# A minibinder at the surface of an N-acetyltransferase

The target is an N-acetyltransferase from the Terrabacteria group.

Target sequence: MEYTYLDHELYIMKEEHHYLLHVTFPLYDTGVVNINHTFVDPSLRGQGVASKMMHETMKFLQSKDLKVVATCPYAVVWLKKHKEYQSMIRQDLMDHLGTECVI

Starting binder: VHLAYYYNFKQSYATDDDIAEDMVKYLLKQARRLLTLLETSKDLDTTTTTTIISTIKSMLNYVEELGEEYGSMSSDDAKESKRLRRQVRKAQ

Predicted complex (target, then binder):
């Protein structure tokens, strides 16, 4: 399965209008995106697909020199557990959003 | 800046059972913070107030889905969810 990468989303599509997985990260501020939506099709549960998708997303954003805030609950909790991406998190902007950021 | 303005909550289907409980705790915390903001702010216009209420409701609905689907809600978290839902109804 191959990812499709666009400016503000990443996905694998099974068929027209049916995502197997999907992440959206609209622009939040200059050079900063907000990971505001994650989806993994229920058929892929229990295979570590959501975590692999997040790693792929963070590597893609890193390759673009982008920084990150997150409002998607899965992304927030996941990033708190993955400190390898801590340097990409705009904690100052996360505080203004009123959400917890990865330490 | 309020979480409600940037919260574009679409249903997330995270598949890790060990992360679902942390998601419940996170969502309850954010819903509580937004409800407190709603109750203590003096200058909120109708559009902002409506957005905050809608966001809290979406967060609490998702908490219920996580609890039902993953068994990820402690007794304390369930009580807090019920309490917050009652407070949101009173704030409408």
């Amino acid at each position: 399965m191959e990812y499709t990468y666009l400016d503000h989303e990443l996905y694998i599509m099974k068929e027209e209008h049916h995502y197997l997985l999907h992440v959206t990260f609209p622009l939040y501020d200059t050079g900063v995106v907000n990971i505001n939506h994650t989806f993994v099709d229920p058929s892929l549960r229990g295979q570590g697909v959501a975590s692999k998708m997040m790693h792929e997303t963070m590597k893609f954003l890193q390759s673009k020199d982008l920084k990150v805030v997150a409002t998607c609950p899965y992304a927030v909790v996941w990033l708190k557990k993955h400190k390898e991406y801590q340097s990409m998190i705009r904690q100052d902007l996360m505080d203004h959003l009123g959400t917890e950021c990865v330490i | 800046v309020h979480l409600a303005y940037y919260y574009n909550f679409k249903q997330s289907y995270a598949t890790d059972d060990d992360i679902a409980e942390d998601m419940v705790k996170y969502l309850l915390k954010q819903a509580r913070r937004l409800l407190t903001l709603l109750e203590t702010s003096k200058d909120l216009d109708t559009t902002t107030t409506t957005t905050i209420i809608s966001t809290i409701k979406s967060m609490l609905n998702y908490v219920e889905e996580l609890g039902e689907e993953y068994g990820s809600m402690s007794s304390d978290d369930a009580k807090e969810s019920k309490r917050l839902r009652r407070q949101v109804r009173k704030a409408q």

All structures and binding outcomes here are computed predictions, with no measured affinities behind them.

## The binder's periphery and helices

The first mutant, S74→D, leaves predicted binding essentially unchanged. Binder position 74 lies in a loop and makes no steady contact with the target as either serine or aspartate. The starting design remains the reference, the best design so far, on which each mutant is built and against which it is judged.

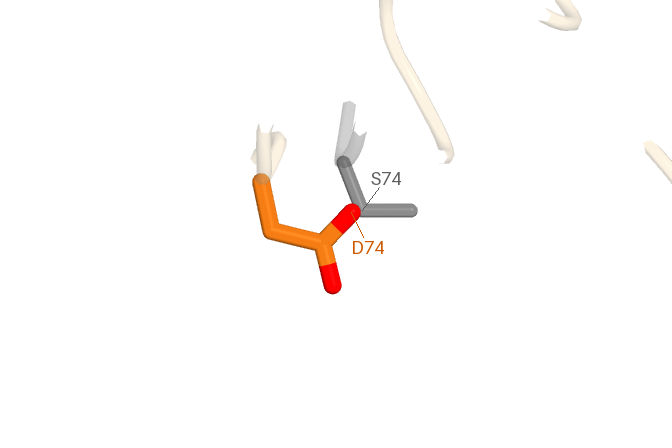
Binder edit S74→D, with the old side chain gray and the new one orange; target residues, blue in the close-ups, are too distant to appear here. Throughout, dashed lines are the polar contacts of just the one model drawn; the discussion ignores those that don't recur across predictions.

With N8→E/K10→R/K29→R/A91→L, predicted binding is weaker. Binder position 8 loses its faint contact with target N36, while R10 rests on target H37 just as the lysine does. In helix 2, K29 grazes target E100, but R29 sits near target K80, where like charges may repel. Position 91 stays clear of the target. The edits are dropped.

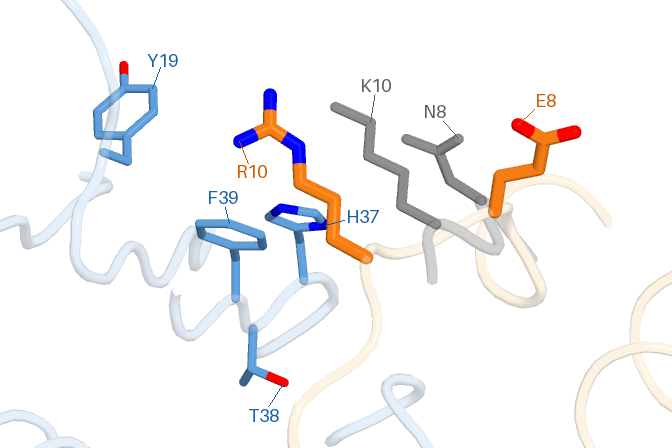
Binder edits K10→R and N8→E, overlaid on the new pose, with target Y19, H37, T38 and F39.

V1→L/D18→A/D22→R/R33→M is predicted to impair binding severely, and the mutant cannot be placed reliably on the target. In the reference, binder D22 forms a salt bridge with target K81, D18 lies at the edge of that lysine, and R33 hydrogen-bonds to the backbone of target G98. Removing both acids and adding a positive charge near K81 is a plausible cause, though no edit is tested alone.

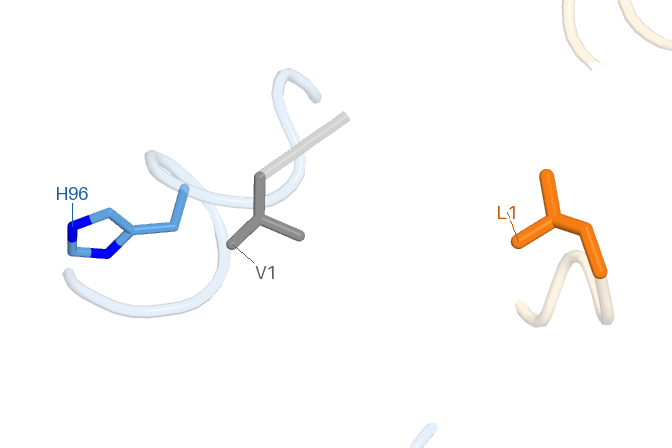
Binder edit V1→L, laid onto the reference pose, with target H96.

The mutant V1→A/Y7→F/D18→E/L27→P is computed to be strongly unfavorable. Binder Y7 lies against target T71 and P73, and F7 loses that hold. Positions 1 and 18 remain marginal, and binder Y13 gains a backbone hydrogen bond to target R45. P27 still meets target P73, but a proline within helix 2 may distort the helix. The reference is unchanged.

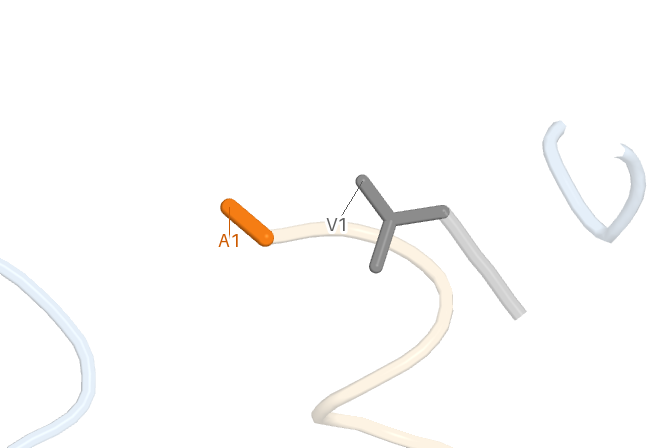
Binder edit V1→A, overlaid on the new pose, with no target residue near enough to draw.

For V1→I/Y6→I/Q11→L/E69→A, predicted binding is stronger. The edited side chains do not explain this: I1, L11 and A69 only brush the target, I6 gives up the tyrosine's packing on target Y28 and L97, and the salt bridge from binder E69 to target R45 disappears.

The gains lie in the binder loop after helix 1. N8 makes a backbone hydrogen bond to target N34, F9 reaches target T71, and the backbone of K10 pairs with that of target N36. The edits may together let this loop settle along the target's strand. All four are carried forward in the new reference.

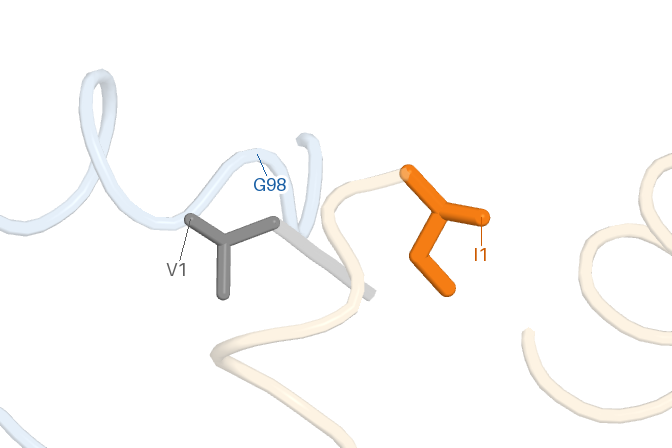
Binder edit V1→I, overlaid on the new pose, with target G98.

## Around target P73 and Y74

F9→M makes no appreciable difference to predicted binding. Methionine covers target T71 and P73 as phenylalanine does, and binder D16 picks up packing on target Y74. A flexible nonpolar side chain can apparently stand in for the ring, but the reference keeps F9.

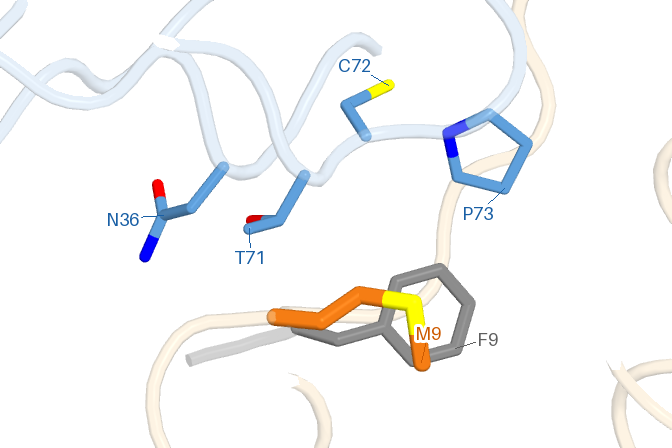
Binder edit F9→M with target N36, T71, C72 and P73.

Predicted binding is much weaker for T15→L/D22→E/Y26→A/Y70→W. In helix 2, binder Y26 spreads over target P73, V76 and V77, whereas alanine scarcely reaches V77. E22 preserves the salt bridge to target K81, and both L15 and W70 pack against target R45. Meanwhile, binder F9 loses target T71 and binder A14 loses target V40. Stripping the ring from a nonpolar patch is a likely cost that the new contacts fail to repay.

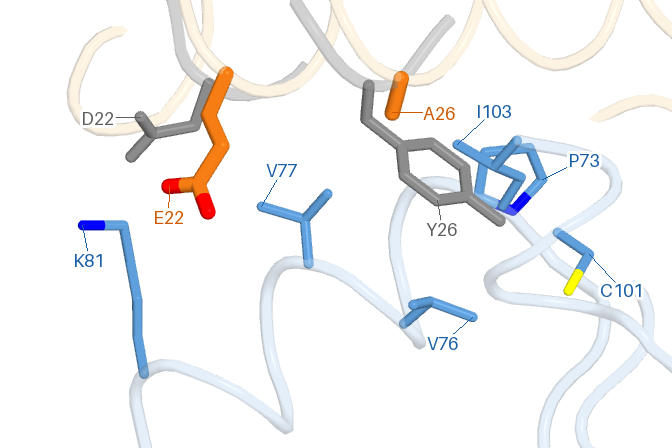
Binder edits Y26→A and D22→E with target P73, V76, V77 and K81 among the residues drawn.

The pair T15→Q/D16→L is predicted to impair binding sharply. In the reference, binder D16 hydrogen-bonds to target Y74 and to the backbone of A50 and S51, in a helix whose exposed amides would suit a carboxylate. Leucine cannot make these bonds and only skims Y74.

Q15 does far more than the threonine, bonding to target T38 and packing on F39, V40, A50 and Y74. However, the pose shifts, and binder N8 loses its backbone bonds to target N34 and T71. A well-connected new residue can thus accompany a poorer design overall.

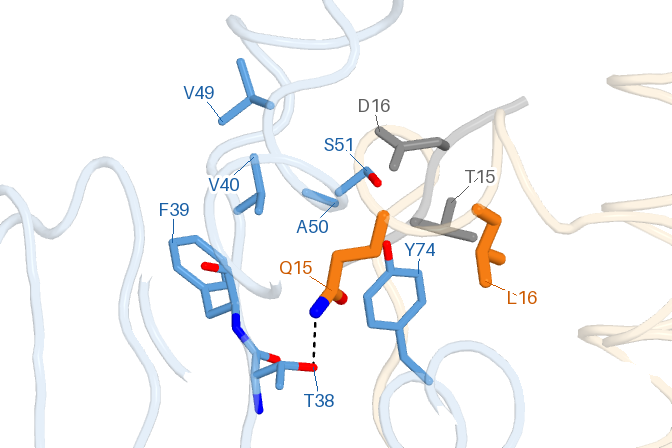
Binder edits T15→Q and D16→L with target T38, F39, V40, A50, S51 and Y74.

## Helix 1 and the loop along the target's strands

A4→F/F9→Y/S12→N/A69→Q is computed to be unfavorable. Binder F4 finds no steady partner, and Y9 keeps target P73 but loses T71. N12 still bonds to target T38 and touches C72, yet lacks the serine's bond to the T38 backbone. The backbone bonds of binder N8 and K10 also vanish. This loosening of the loop probably outweighs a new hydrogen bond from binder Q69 to target R45.

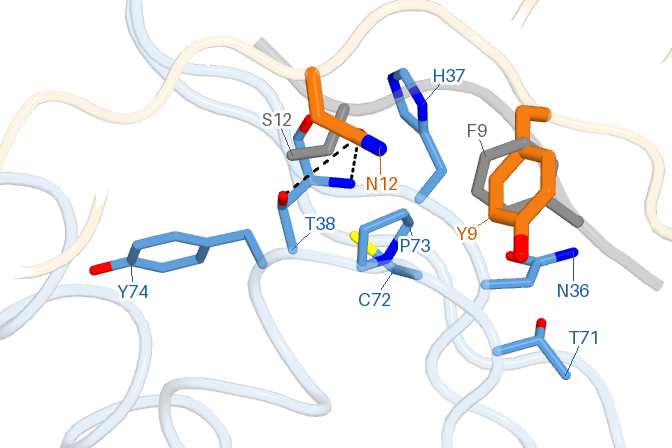
Binder edits S12→N and F9→Y with target N36, H37, T38, T71, C72, P73 and Y74.

With H2→D/S12→D/D16→V/M23→Y, predicted binding is far weaker. Binder D12 loses the serine's hydrogen bonds to target T38. V16 packs on target Y74 but cannot reproduce the aspartate's polar bonds. Y23 misses target V77, which methionine reaches, and D2 has only a slight hold on target L97. Binder N8 again loses its backbone bonds, and with so many losses no single edit can be blamed.

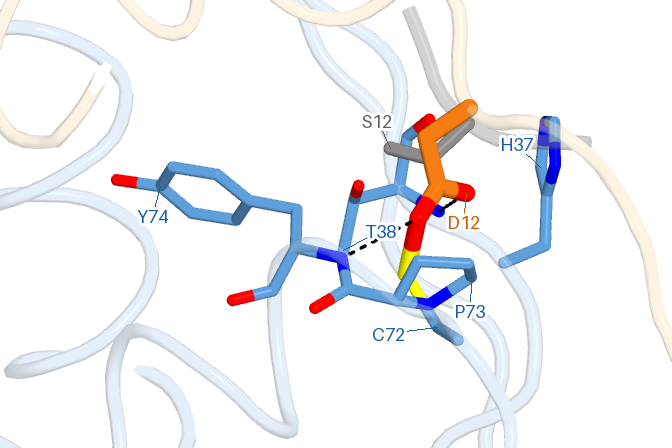
Binder edit S12→D with target H37, T38, C72, P73 and Y74.

The mutant Y5→I/F9→Y/E65→L/Y70→V is predicted to impair binding. None of the new side chains holds the target steadily. The main losses appear to be binder Y5 on target T71 and T99, and binder F9 on T71 and P73, although binder Y62 now meets P73. Both mutants carrying Y9 lose its contact with T71, so the added hydroxyl may fit poorly, but other edits accompany it each time.

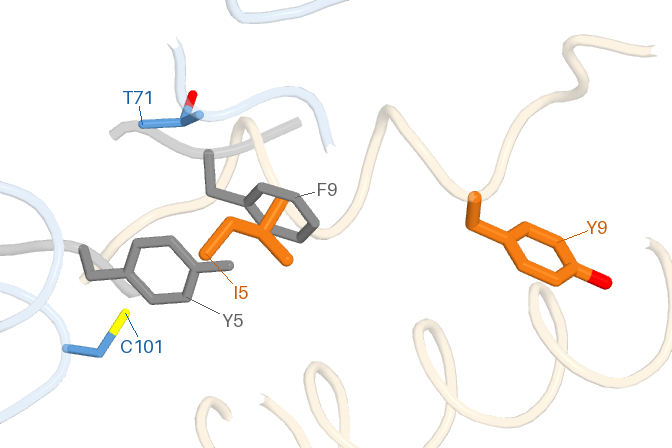
Binder edits Y5→I and F9→Y, overlaid on the new pose, with target T71 and C101.

A14→P, made alone, is computed to be unfavorable. The binder's alanine nestles among target T38, F39, V40 and Y74, while proline retains only Y74. Proline restricts the backbone and has no amide hydrogen to donate, and either property could keep the loop from lying close to the strand.

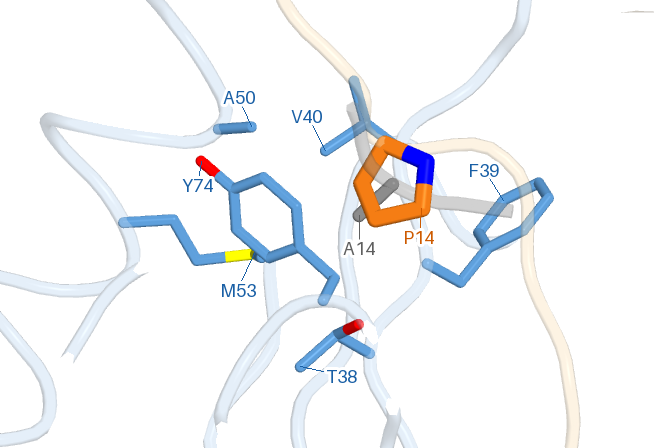
Binder edit A14→P with target T38, F39, V40, A50, M53 and Y74.

When the same edit is combined as I1→V/A14→P, predicted binding is again weaker. Binder V1 loses the faint contacts with target G98 and E100, and P14 hardly reaches Y74. Further along the loop, binder N8 loses its bond to target N34, F9 its packing on T71, and S12 its bond to the T38 backbone. Given its effect alone, proline is the likelier cause, and the reference keeps A14.

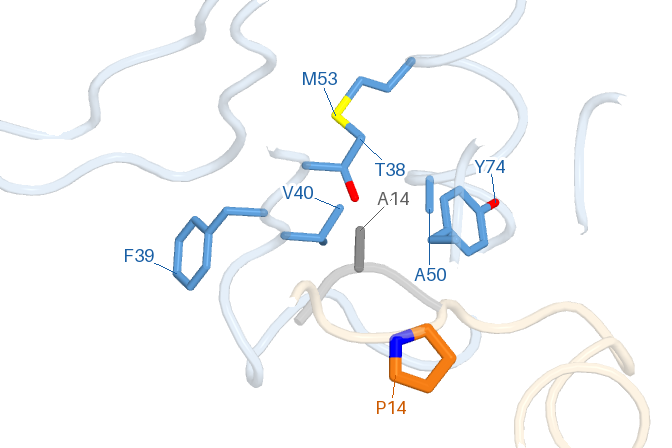
Binder edit A14→P, from the I1→V/A14→P mutant, with target T38, F39, V40, A50, M53 and Y74.

## Helix 2 against the target's helical face

I19→L/S74→D is predicted to improve binding. Binder L19 keeps the isoleucine's contacts with target Y74, V77 and K81 and adds W78. Leucine branches farther from the backbone, which may help it reach the tryptophan. Elsewhere, binder N8 gains packing on target L97, and binder D16 packs on Y74 while losing its bond to S51.

Binder D74 touches nothing steadily and is neutral alone in the starting design, so L19 is the probable source of the gain. Both edits enter the reference.

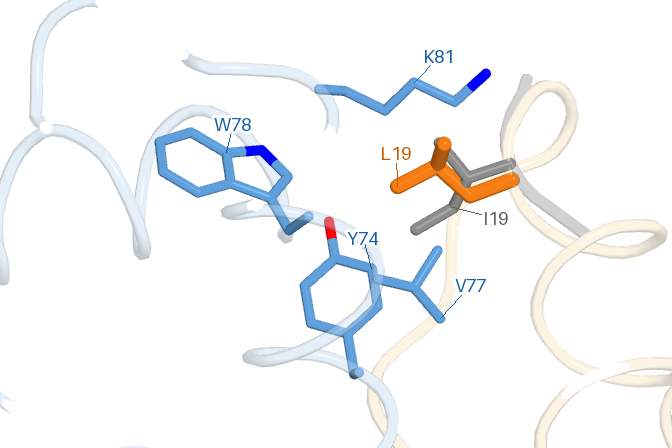
Binder edit I19→L with target Y74, V77, W78 and K81.

## The strand at target H37 to F39

The single edit S12→E is computed to be favorable. In the current reference, binder S12 makes only glancing contact with target H37 and T38. Glutamate hydrogen-bonds to H37 and packs against both H37 and F39, while binder F9 gains packing on target P73 and A14 loses V40. Length probably matters as well as polarity, since neither the shorter aspartate nor asparagine forms this bond in the earlier mutants. The design with E12 becomes the reference.

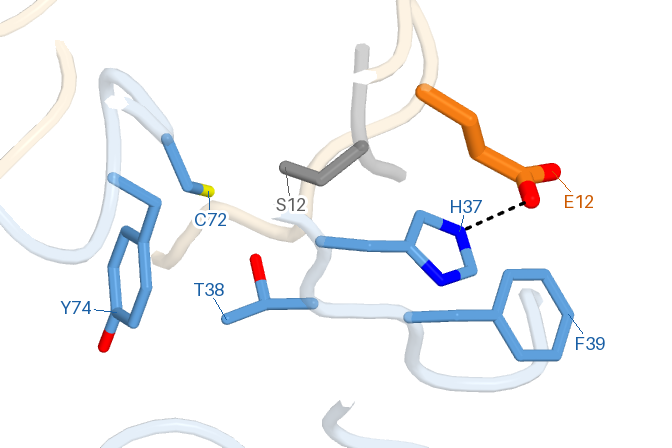
Binder edit S12→E with target H37, T38, F39, C72 and Y74.

After E12→V, predicted binding is much weaker. Short and nonpolar, valine loses both the hydrogen bond to target H37 and the packing on H37 and F39, and merely brushes T38. New contacts from binder D22 to target V77 and from binder R33 to target T99 do not compensate. E12 stays.

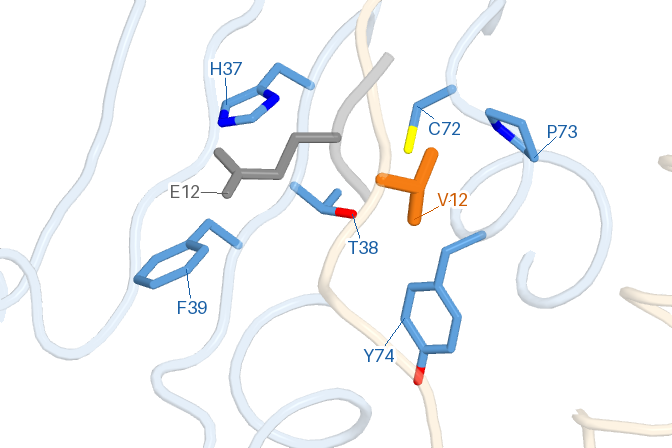
Binder edit E12→V with target H37, T38, F39, C72, P73 and Y74.

H2→N/Y13→F is predicted to impair binding. Binder N2 gains a hydrogen bond to the backbone of target H96, but F13 keeps only target P73 where tyrosine also covers C72. Binder K10 packs on target N36 yet loses its backbone pairing with it. The tyrosine hydroxyl may help seat the loop, although the two edits are not separated. Neither is kept.

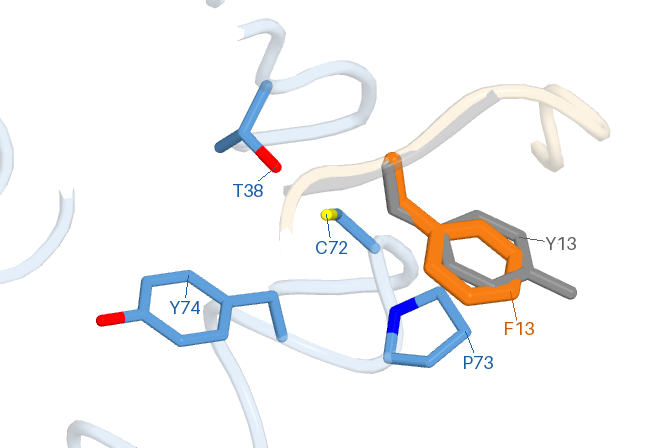
Binder edit Y13→F with target T38, C72, P73 and Y74.

## The assembled interface

The best design carries V1→I/Y6→I/Q11→L/S12→E/I19→L/E69→A/S74→D. Its interface is modelled with confidence, and its predicted binding is far stronger than that of the starting design.

Final binder: IHLAYIYNFKLEYATDDDLAEDMVKYLLKQARRLLTLLETSKDLDTTTTTTIISTIKSMLNYVEELGEAYGSMDSDDAKESKRLRRQVRKAQ

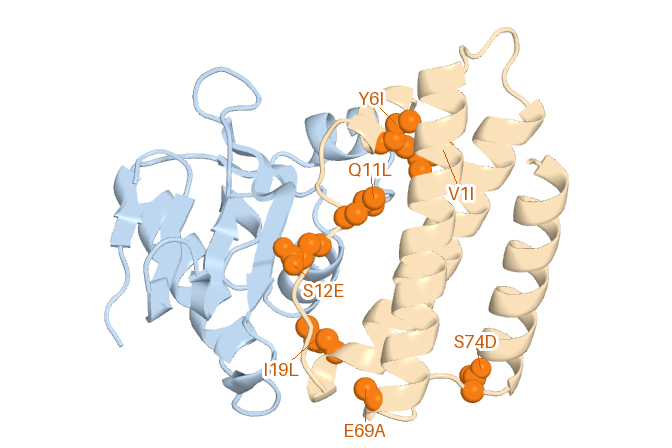
The whole final complex, with the target pale blue, the binder pale orange and side chains that differ from the start as orange spheres.

The predictions favor a binder loop that lies closely along the target's strands, with backbone hydrogen bonds from binder N8 to target N34 and T71, from K10 to N36, and from A14 to T38. Within that loop they favor a long polar side chain, glutamate, at position 12 to engage target H37 and F39, and a small alanine at 14. Position 9 suits phenylalanine or methionine over target T71 and P73. Binder Y5 on target T99, Y13 on C72 and P73, and D16 bonded to Y74 also appear worth keeping.

On helix 2, the predictions favor nonpolar and aromatic side chains. Binder L19, M23, Y26 and L27 together cover target P73, Y74, V76, V77 and W78, and an acid at position 22 pairs with target K81. Contacts with target R45 appear dispensable.

The clearest choices to avoid are valine at binder position 12 and proline at 14, each computed to be unfavorable alone. Combined edits also argue, less firmly, against tyrosine at 9, a nonpolar residue at 16, arginine at 22, alanine at 26 and proline at 27. Above all, new side-chain contacts are not predicted to pay off when the loop loses its backbone bonds to the target.